Biochemist: The target is 50S ribosomal protein L17 from Bacteria candidate phyla.

Target sequence: MSQRPKAPTFGRIKKRRESMVRNLVLSVILYEKVTTTITKAKAALPMLERLTHRAKTGDLAAKHYLMQRLFNNELLVKKLIKEIAPRYAKKTGGYLRVIKLKPRVGDNAALARIEYV

Starting minibinder: SEEEENERAFEALDAEFEELLRRLEALAAAGSREAASVLRHLRRNRGSYEAFRRGGKPSLLFAGEGPESPAALVIERQRTVLRLVRDFVEEEEA

Backbone model:
């Protein structure tokens, strides 16, 4: 007789982490500078770099890819293609940076600002 | 005063919300599926904005670095959202 896997909380934690990273990615595209924890900023950075890089071609394939990854958010896909990506036409990476900030008073949380360069 | 400046900014934002909602509704009624999607996003954003205006806590989308003025941050971020919507509406109407 087999036992059930350990608690479904593992799958719930993964879904919650993916949702938090997704929301951070959208916020950074929208506001271009966001304060969060260092862990979340580091988790979002590779996706933001990849999305920004794909936005540089601006063709229909890039738009389709970005629409899927940004959950059909037309405003943010347009912003990424028309406003953000053109700033980096001569770069092949390094579109964003993560700046470590001093910890929050009281709970010592490790804060960072993730922003477009 | 800063309080008077913030109130003028909120009033301008309210007027712009109403204008852009009306224009998006017209584009959606004319058959633009993209406008219908933007309209849904803007309506949800307006709900969060109005909850803050009534003394609620700002949502994570409006949260700022450190203990600066929440009203100034909400105004700045709401202006960003409405500019993107305005750019979309003007392009679709052209």
């Amino acid at each position: 007789m087999s036992q059930r896997p350990k608690a479904p909380t593992f799958g719930r934690i993964k879904k919650r982490r993916e949702s938090m990273v997704r929301n951070l990615v959208l916020s950074v595209i929208l506001y271009e500078k966001v304060t969060t924890t260092i862990t979340k900023a580091k988790a979002a950075l590779p996706m933001l770099e990849r999305l920004t890089h794909r936005a540089k071609t601006g063709d229909l394939a890039a738009k389709h890819y970005l629409m899927q990854r940004l959950f059909n958010n037309e405003l943010l896909v347009k912003k990424l293609i028309k406003e953000i990506a053109p700033r980096y036409a001569k770069k092949t990476g390094g579109y964003l940076r993560v700046i470590k900030l001093k910890p929050r008073v009281g709970d010592n949380a490790a804060l960072a600002r993730i922003e477009y360069v | 005063s800063e309080e008077e400046e913030n109130e003028r900014a909120f009033e301008a934002l309210d007027a712009e919300f109403e204008e852009l909602l009306r224009r998006l509704e017209a584009l959606a009624a004319a058959g633009s599926r993209e406008a219908a999607s933007v309209l849904r996003h803007l309506r949800r954003n307006r709900g969060s904005y109005e909850a803050f205006r009534r003394g609620g806590k700002p949502s994570l989308l409006f949260a700022g670095e450190g203990p600066e003025s929440p009203a100034a941050l909400v105004i700045e971020r709401q202006r960003t959202v409405l500019r993107l919507v305005r750019d979309f509406v003007e392009e679709e109407e052209a």

Structural biologist: All structures and outcomes here are computed predictions, judged at the interface rather than measured.

Biochemist: Leu84, in the binder's third helix, packs against target Lys79. Is Leu84 to Ala predicted to be favourable for binding?

Structural biologist: Strongly unfavourable, with no reliable pose. Alanine is probably too short to cover the lysine's hydrocarbon stem.

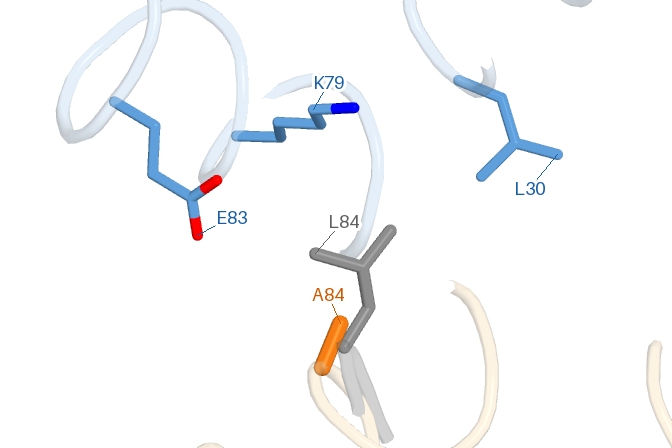
Leu84 to Ala near target Leu30, Lys79 and Glu83, with the old side chain gray, the new orange and target residues blue. Throughout, dashed lines are the polar contacts of just the one model drawn; only those that persist from model to model count as bonds in the text.

Biochemist: Take Leu84 to Ala with Asp87 to Ile and Glu92 to Gln. Asp87 lies near target Glu83, a like charge; Glu92 has no steady partner. Is this expected to enhance or reduce affinity?

Structural biologist: To reduce it greatly, again without a dependable pose. Removing the repulsion apparently cannot make up for losing Leu84.

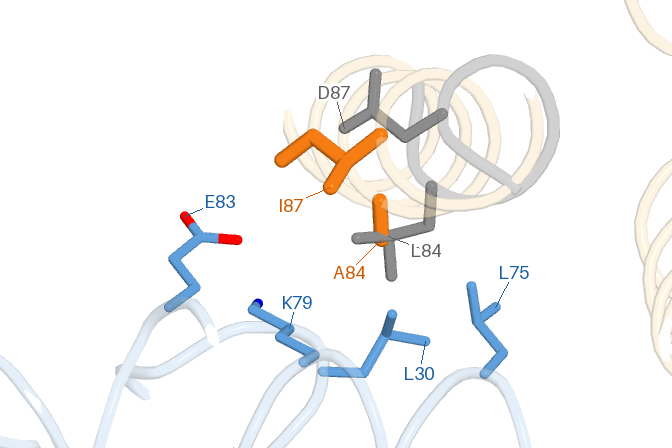
Leu84 to Ala and Asp87 to Ile near target Lys79 and Glu83.

Biochemist: On that helix, Arg77 rests on target Tyr31, while Arg83 forms a salt bridge with target Glu83, close to the positive Lys79. How does Arg77 to Lys with Arg83 to Leu compare with the incumbent?

Structural biologist: Predicted binding is far weaker, and placement is uncertain. Leucine cannot form that bridge, and lysine lacks arginine's flat face for aromatic packing; either could matter.

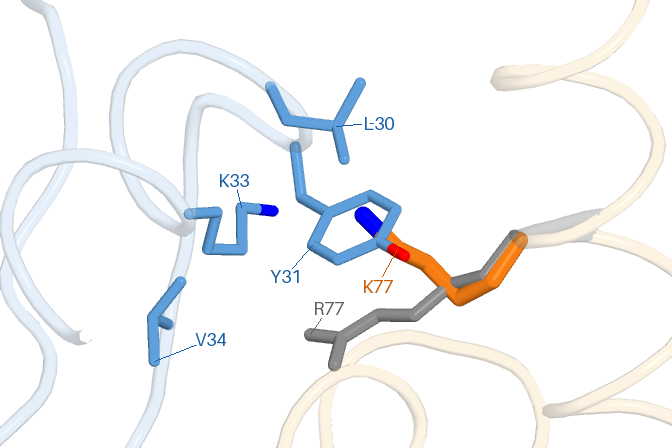
Arg77 to Lys near target Tyr31 and Lys33.

Biochemist: Are Leu84 to Glu and Glu91 to Asp favourable? The leucine touches target Lys79, and Glu91 pairs with target Lys78.

Structural biologist: Highly unfavourable in the prediction, with no convincing pose. Position 84 may need nonpolar packing more than an opposite charge, though shortening Glu91 could also contribute.

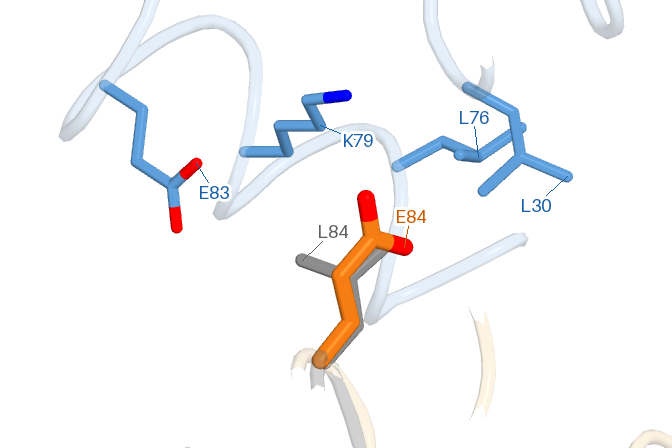
Leu84 to Glu near target Leu30 and Lys79.

Biochemist: What is expected for affinity from Arg83 to Glu alone, at the bridge to target Glu83?

Structural biologist: A large reduction, and no trustworthy pose. Attraction to that target glutamate presumably becomes repulsion, outweighing any benefit from nearby Lys79.

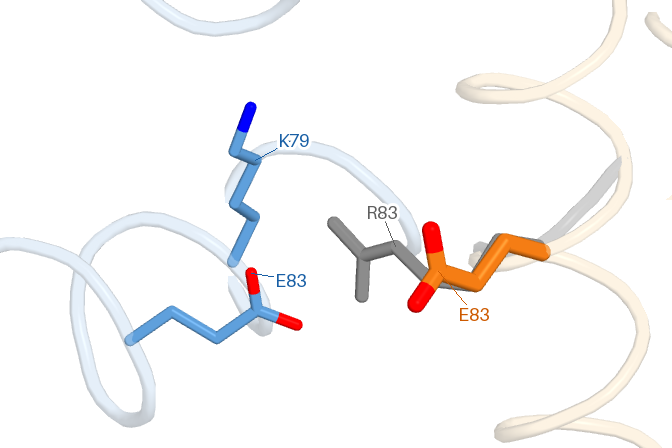
Arg83 to Glu near target Lys79 and Glu83.

Biochemist: Glu34, in the second helix, grazes target Glu74; Leu61, in a loop, grazes target Tyr31; Leu84 meets target Lys79. How do Glu34 to Asp, Leu61 to Phe and Leu84 to Phe compare?

Structural biologist: The mutant is predicted to bind much more weakly, without a settled pose. A ring may be too bulky at 84, but these mutations cannot be separated.

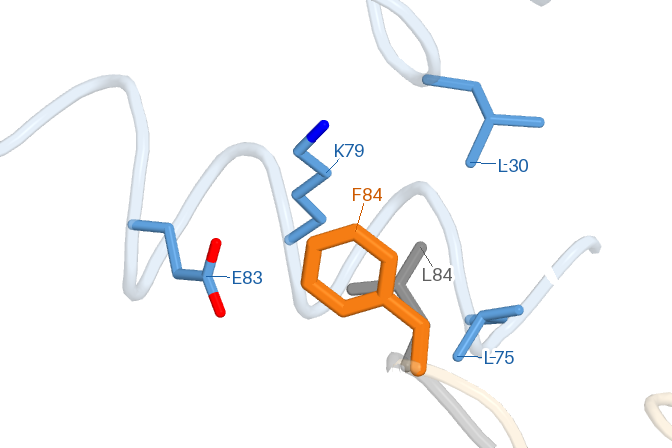
Leu84 to Phe near target Leu75 and Lys79.

Biochemist: Loop residue Glu65 brushes target Thr35, and Asp87 faces target Glu83. Are Glu65 to Arg and Asp87 to Leu favourable or unfavourable?

Structural biologist: Neither; they look neutral in the model. The pose shifts, bringing His41 against target Asn73. Arg65 skims target Thr35 and Arg104, and Leu87 skims Glu83, probably too lightly to matter.

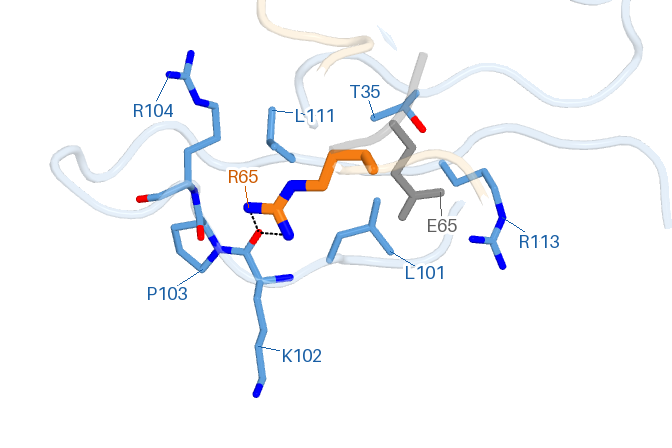
Glu65 to Arg near target Thr35 and Arg104.

Biochemist: Is Glu65 to Val, at that light contact with target Thr35, expected to enhance or reduce affinity?

Structural biologist: Neither. Valine finds no steady partner, suggesting the glutamate contributes little in this design.

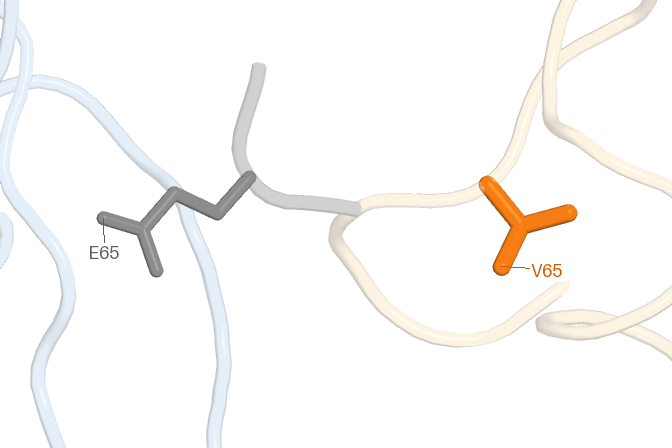
Glu65 to Val, with no target residue close enough to draw.

Biochemist: His41, in the second helix, has no lasting target contact. How does His41 to Phe compare?

Structural biologist: It is predicted to bind more tightly and becomes the incumbent. Phe41 packs against target Leu75, and binder Val81 gains contact with target Tyr31. The nonpolar ring probably buries that leucine better than polar histidine can.

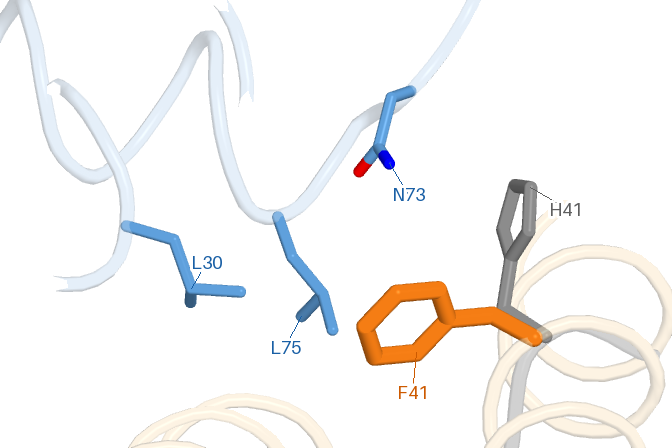
His41 to Phe near target Leu30, Asn73 and Leu75.

Biochemist: On that incumbent, are Arg83 to Leu and Leu84 to Val favourable? The old residues engage target Glu83 and Lys79, respectively.

Structural biologist: Unfavourable, by prediction. Leu83 loses touch with the target, while Val84 packs against target Leu30 and Leu75 instead of Lys79. That packing seemingly does not repay the lost contacts.

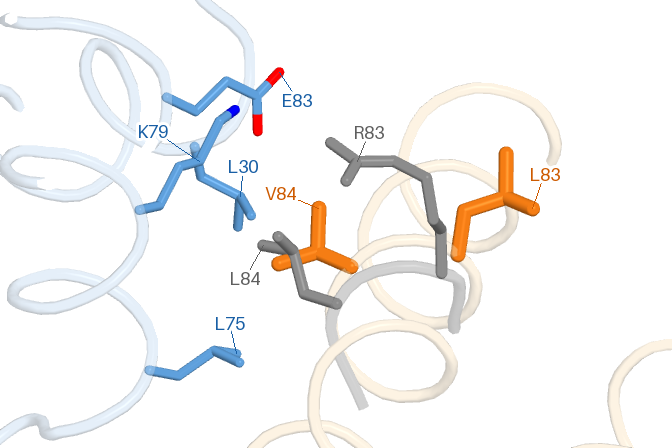
Arg83 to Leu and Leu84 to Val near target Leu30, Leu75, Lys79 and Glu83.

Biochemist: Arg77 and Thr80 now both lean on target Tyr31, with Asp87 near target Glu83. What should Arg77 to Ile, Thr80 to Met and Asp87 to His do to affinity?

Structural biologist: A steep reduction is expected, with no credible pose. Reshaping both side chains against the tyrosine may spoil the fit, though no mutation is isolated.

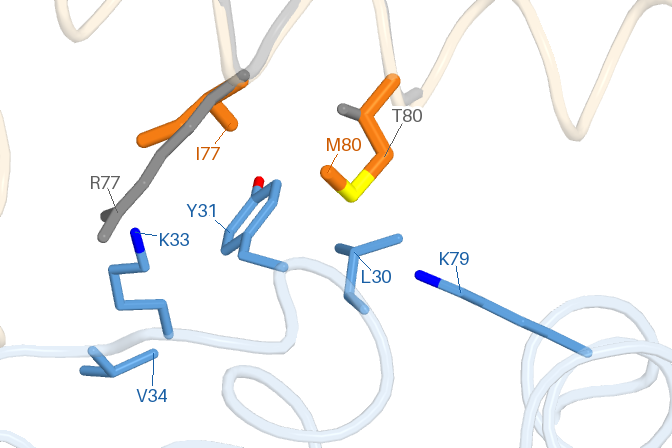
Arg77 to Ile and Thr80 to Met near target Leu30 and Tyr31.

Biochemist: Val38 touches target Leu75, Val81 touches target Leu30 and Tyr31, and Leu84 touches target Lys79. How do Val38 to Leu, Val81 to Ala and Leu84 to Phe compare?

Structural biologist: Predicted binding is far weaker, and the pose is unresolved. A gap at 81 or crowding at 84 could be responsible.

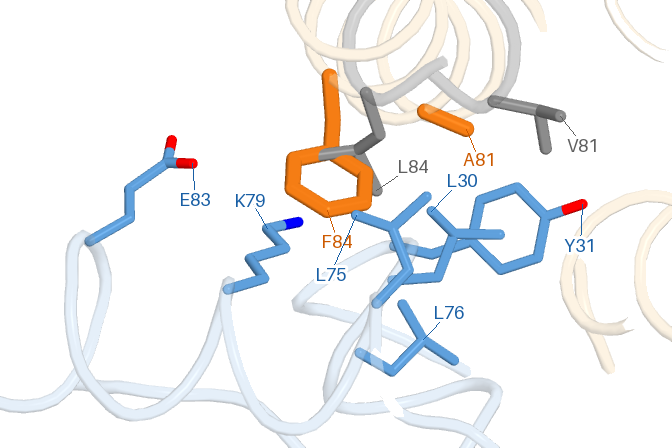
Val81 to Ala and Leu84 to Phe near target Leu30, Tyr31 and Lys79.

Biochemist: Are Phe62 to Leu, Glu65 to Asp and Val74 to Ile favourable? Only Glu65 has steady contacts, packing against target Thr35, Arg104 and Leu111 and forming a salt bridge with that arginine.

Structural biologist: They look neutral in the prediction. Asp65 instead meets target Leu101 and pairs with target Arg113, while Arg77 hydrogen-bonds to the backbone of target Lys33. Swapping one bridge for another may be an even trade.

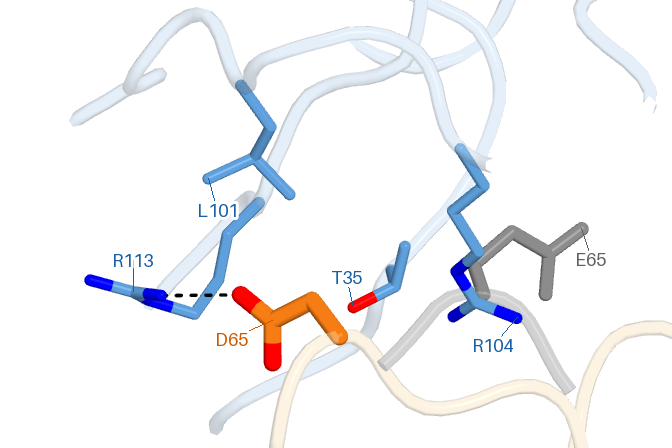
Glu65 to Asp near target Thr35, Leu101, Arg104 and Arg113.

Biochemist: Val38 sits against target Leu75, and loop residue Pro67 has no steady partner. Are Val38 to Tyr and Pro67 to Asp expected to enhance or reduce affinity?

Structural biologist: To enhance it, so both carry forward. Tyr38 spans target Glu74 and Leu75, while Asp67 makes no stable contact. Binder Ser37 reaches Glu74, and Glu34 replaces Glu91 as the partner of target Lys78, though Val81 leaves target Tyr31. The ring's wider coverage is a plausible cause, but it is not isolated.

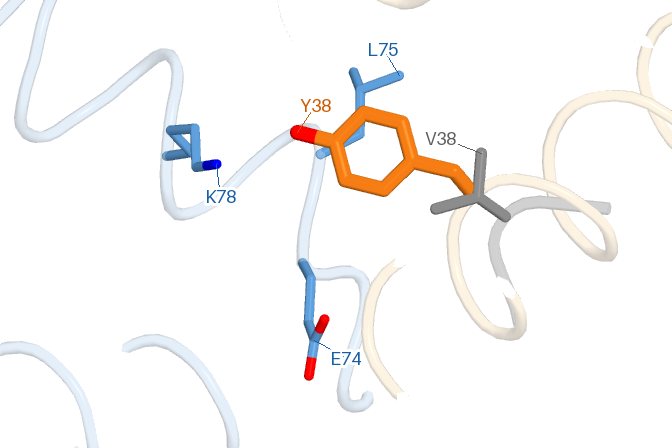
Val38 to Tyr near target Glu74, Leu75 and Lys78.

Biochemist: Phe62 now brushes target Tyr31. How does Phe62 to Leu compare with the new incumbent?

Structural biologist: Predicted binding is about the same. Leucine brushes target Leu24 instead, so this position seems peripheral.

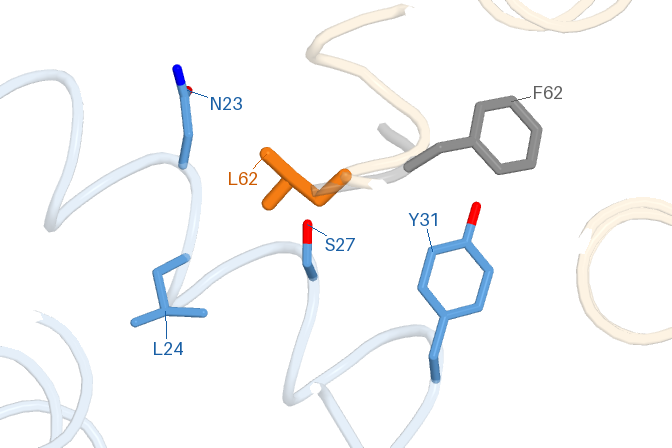
Phe62 to Leu near target Leu24 and Tyr31.

Biochemist: Leu61's backbone hydrogen-bonds to target Tyr31, Val81 packs against target Leu30, and Arg83 bridges to target Glu83. Are Leu61 to Phe, Val81 to Phe and Arg83 to Lys favourable?

Structural biologist: Strongly unfavourable in the model. Phe61 keeps the bond and adds packing on target Leu30 and Tyr31, Phe81 still meets Leu30, and Glu65 gains polar contacts. However, Lys83 loses the bridge, Ser37 and Tyr38 leave target Glu74, and Phe41 trades Leu30 for target Asn73. The added rings may displace the second helix, and a positive charge at 83 does not guarantee a bridge.

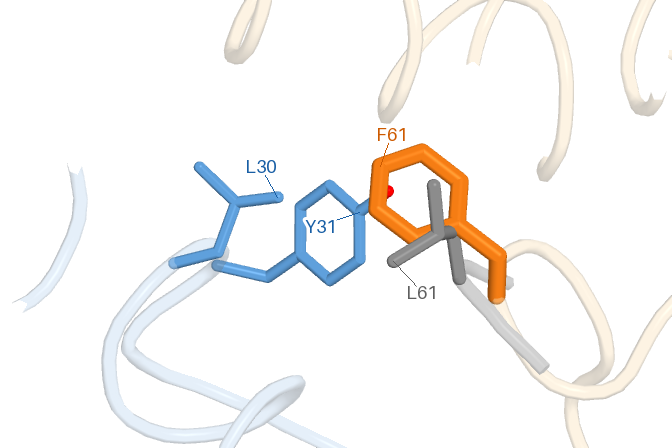
Leu61 to Phe near target Leu30 and Tyr31.

Biochemist: In the loop, Glu65 shares a backbone hydrogen bond with target Thr35, while Lys57 and Pro70 lack steady contacts. What is expected for affinity from Lys57 to Asp, Glu65 to Asp and Pro70 to Thr?

Structural biologist: An enhancement, and all three are kept. Asp65 forms a salt bridge with target Lys40 and hydrogen-bonds to target Thr36 and the Arg104 backbone. Gly66 and Asp67 hydrogen-bond to target Thr35, while Asp57 and Thr70 have no steady partners. The loop appears better seated on the target's strand. Since Glu65 to Asp also appears in a neutral mutant, any benefit probably depends on its surroundings.

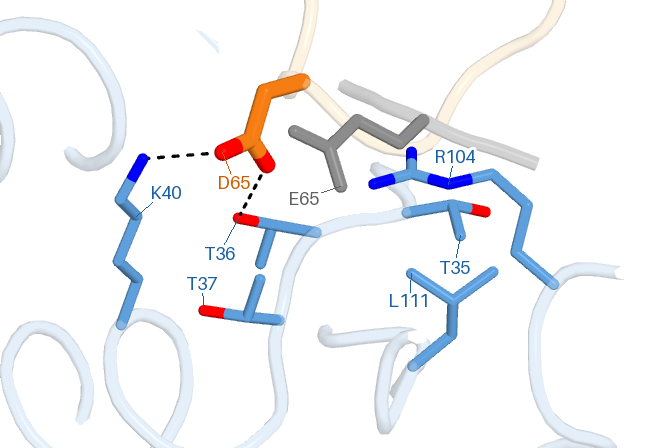
Glu65 to Asp near target Thr35, Thr36, Lys40 and Arg104.

Biochemist: Which design is best overall?

Structural biologist: That one, with a confidently modelled interface and predicted binding far better than the start. It carries Val38 to Tyr, His41 to Phe, Lys57 to Asp, Glu65 to Asp, Pro67 to Asp and Pro70 to Thr.

Its sequence: SEEEENERAFEALDAEFEELLRRLEALAAAGSREAASYLRFLRRNRGSYEAFRRGGDPSLLFAGDGDESTAALVIERQRTVLRLVRDFVEEEEA

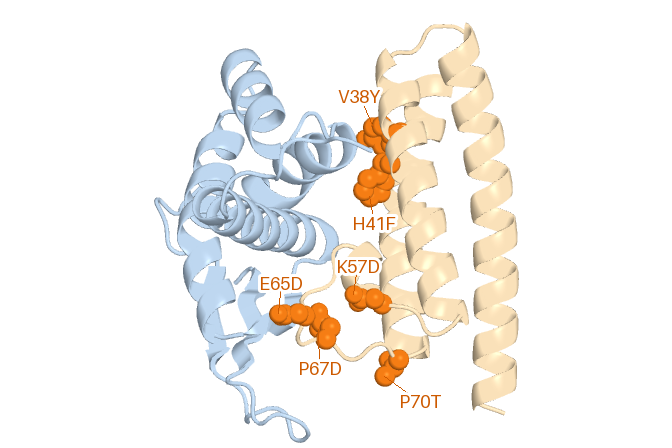
The final complex, with the target pale blue, the binder pale orange and side chains differing from the start as orange spheres.

Biochemist: What does this target want from a binder?

Structural biologist: The predictions favour nonpolar cover over target Leu30 and Leu75, supplied by aromatic rings at binder positions 38 and 41, valine at 81 and leucine at 84, which also covers target Lys79. Around that patch, they favour Arg83 paired with target Glu83, Arg77 against target Tyr31 and Glu34 near target Lys78. In the loop, they favour Asp65 and Asp67, bonding with target Thr35, Thr36 and Lys40.

They argue most directly against shrinking Leu84 or reversing the charge of Arg83. Replacing Arg77 or Val81, or putting phenylalanine at 61 or 84, also looks risky, although those changes only appear in combinations.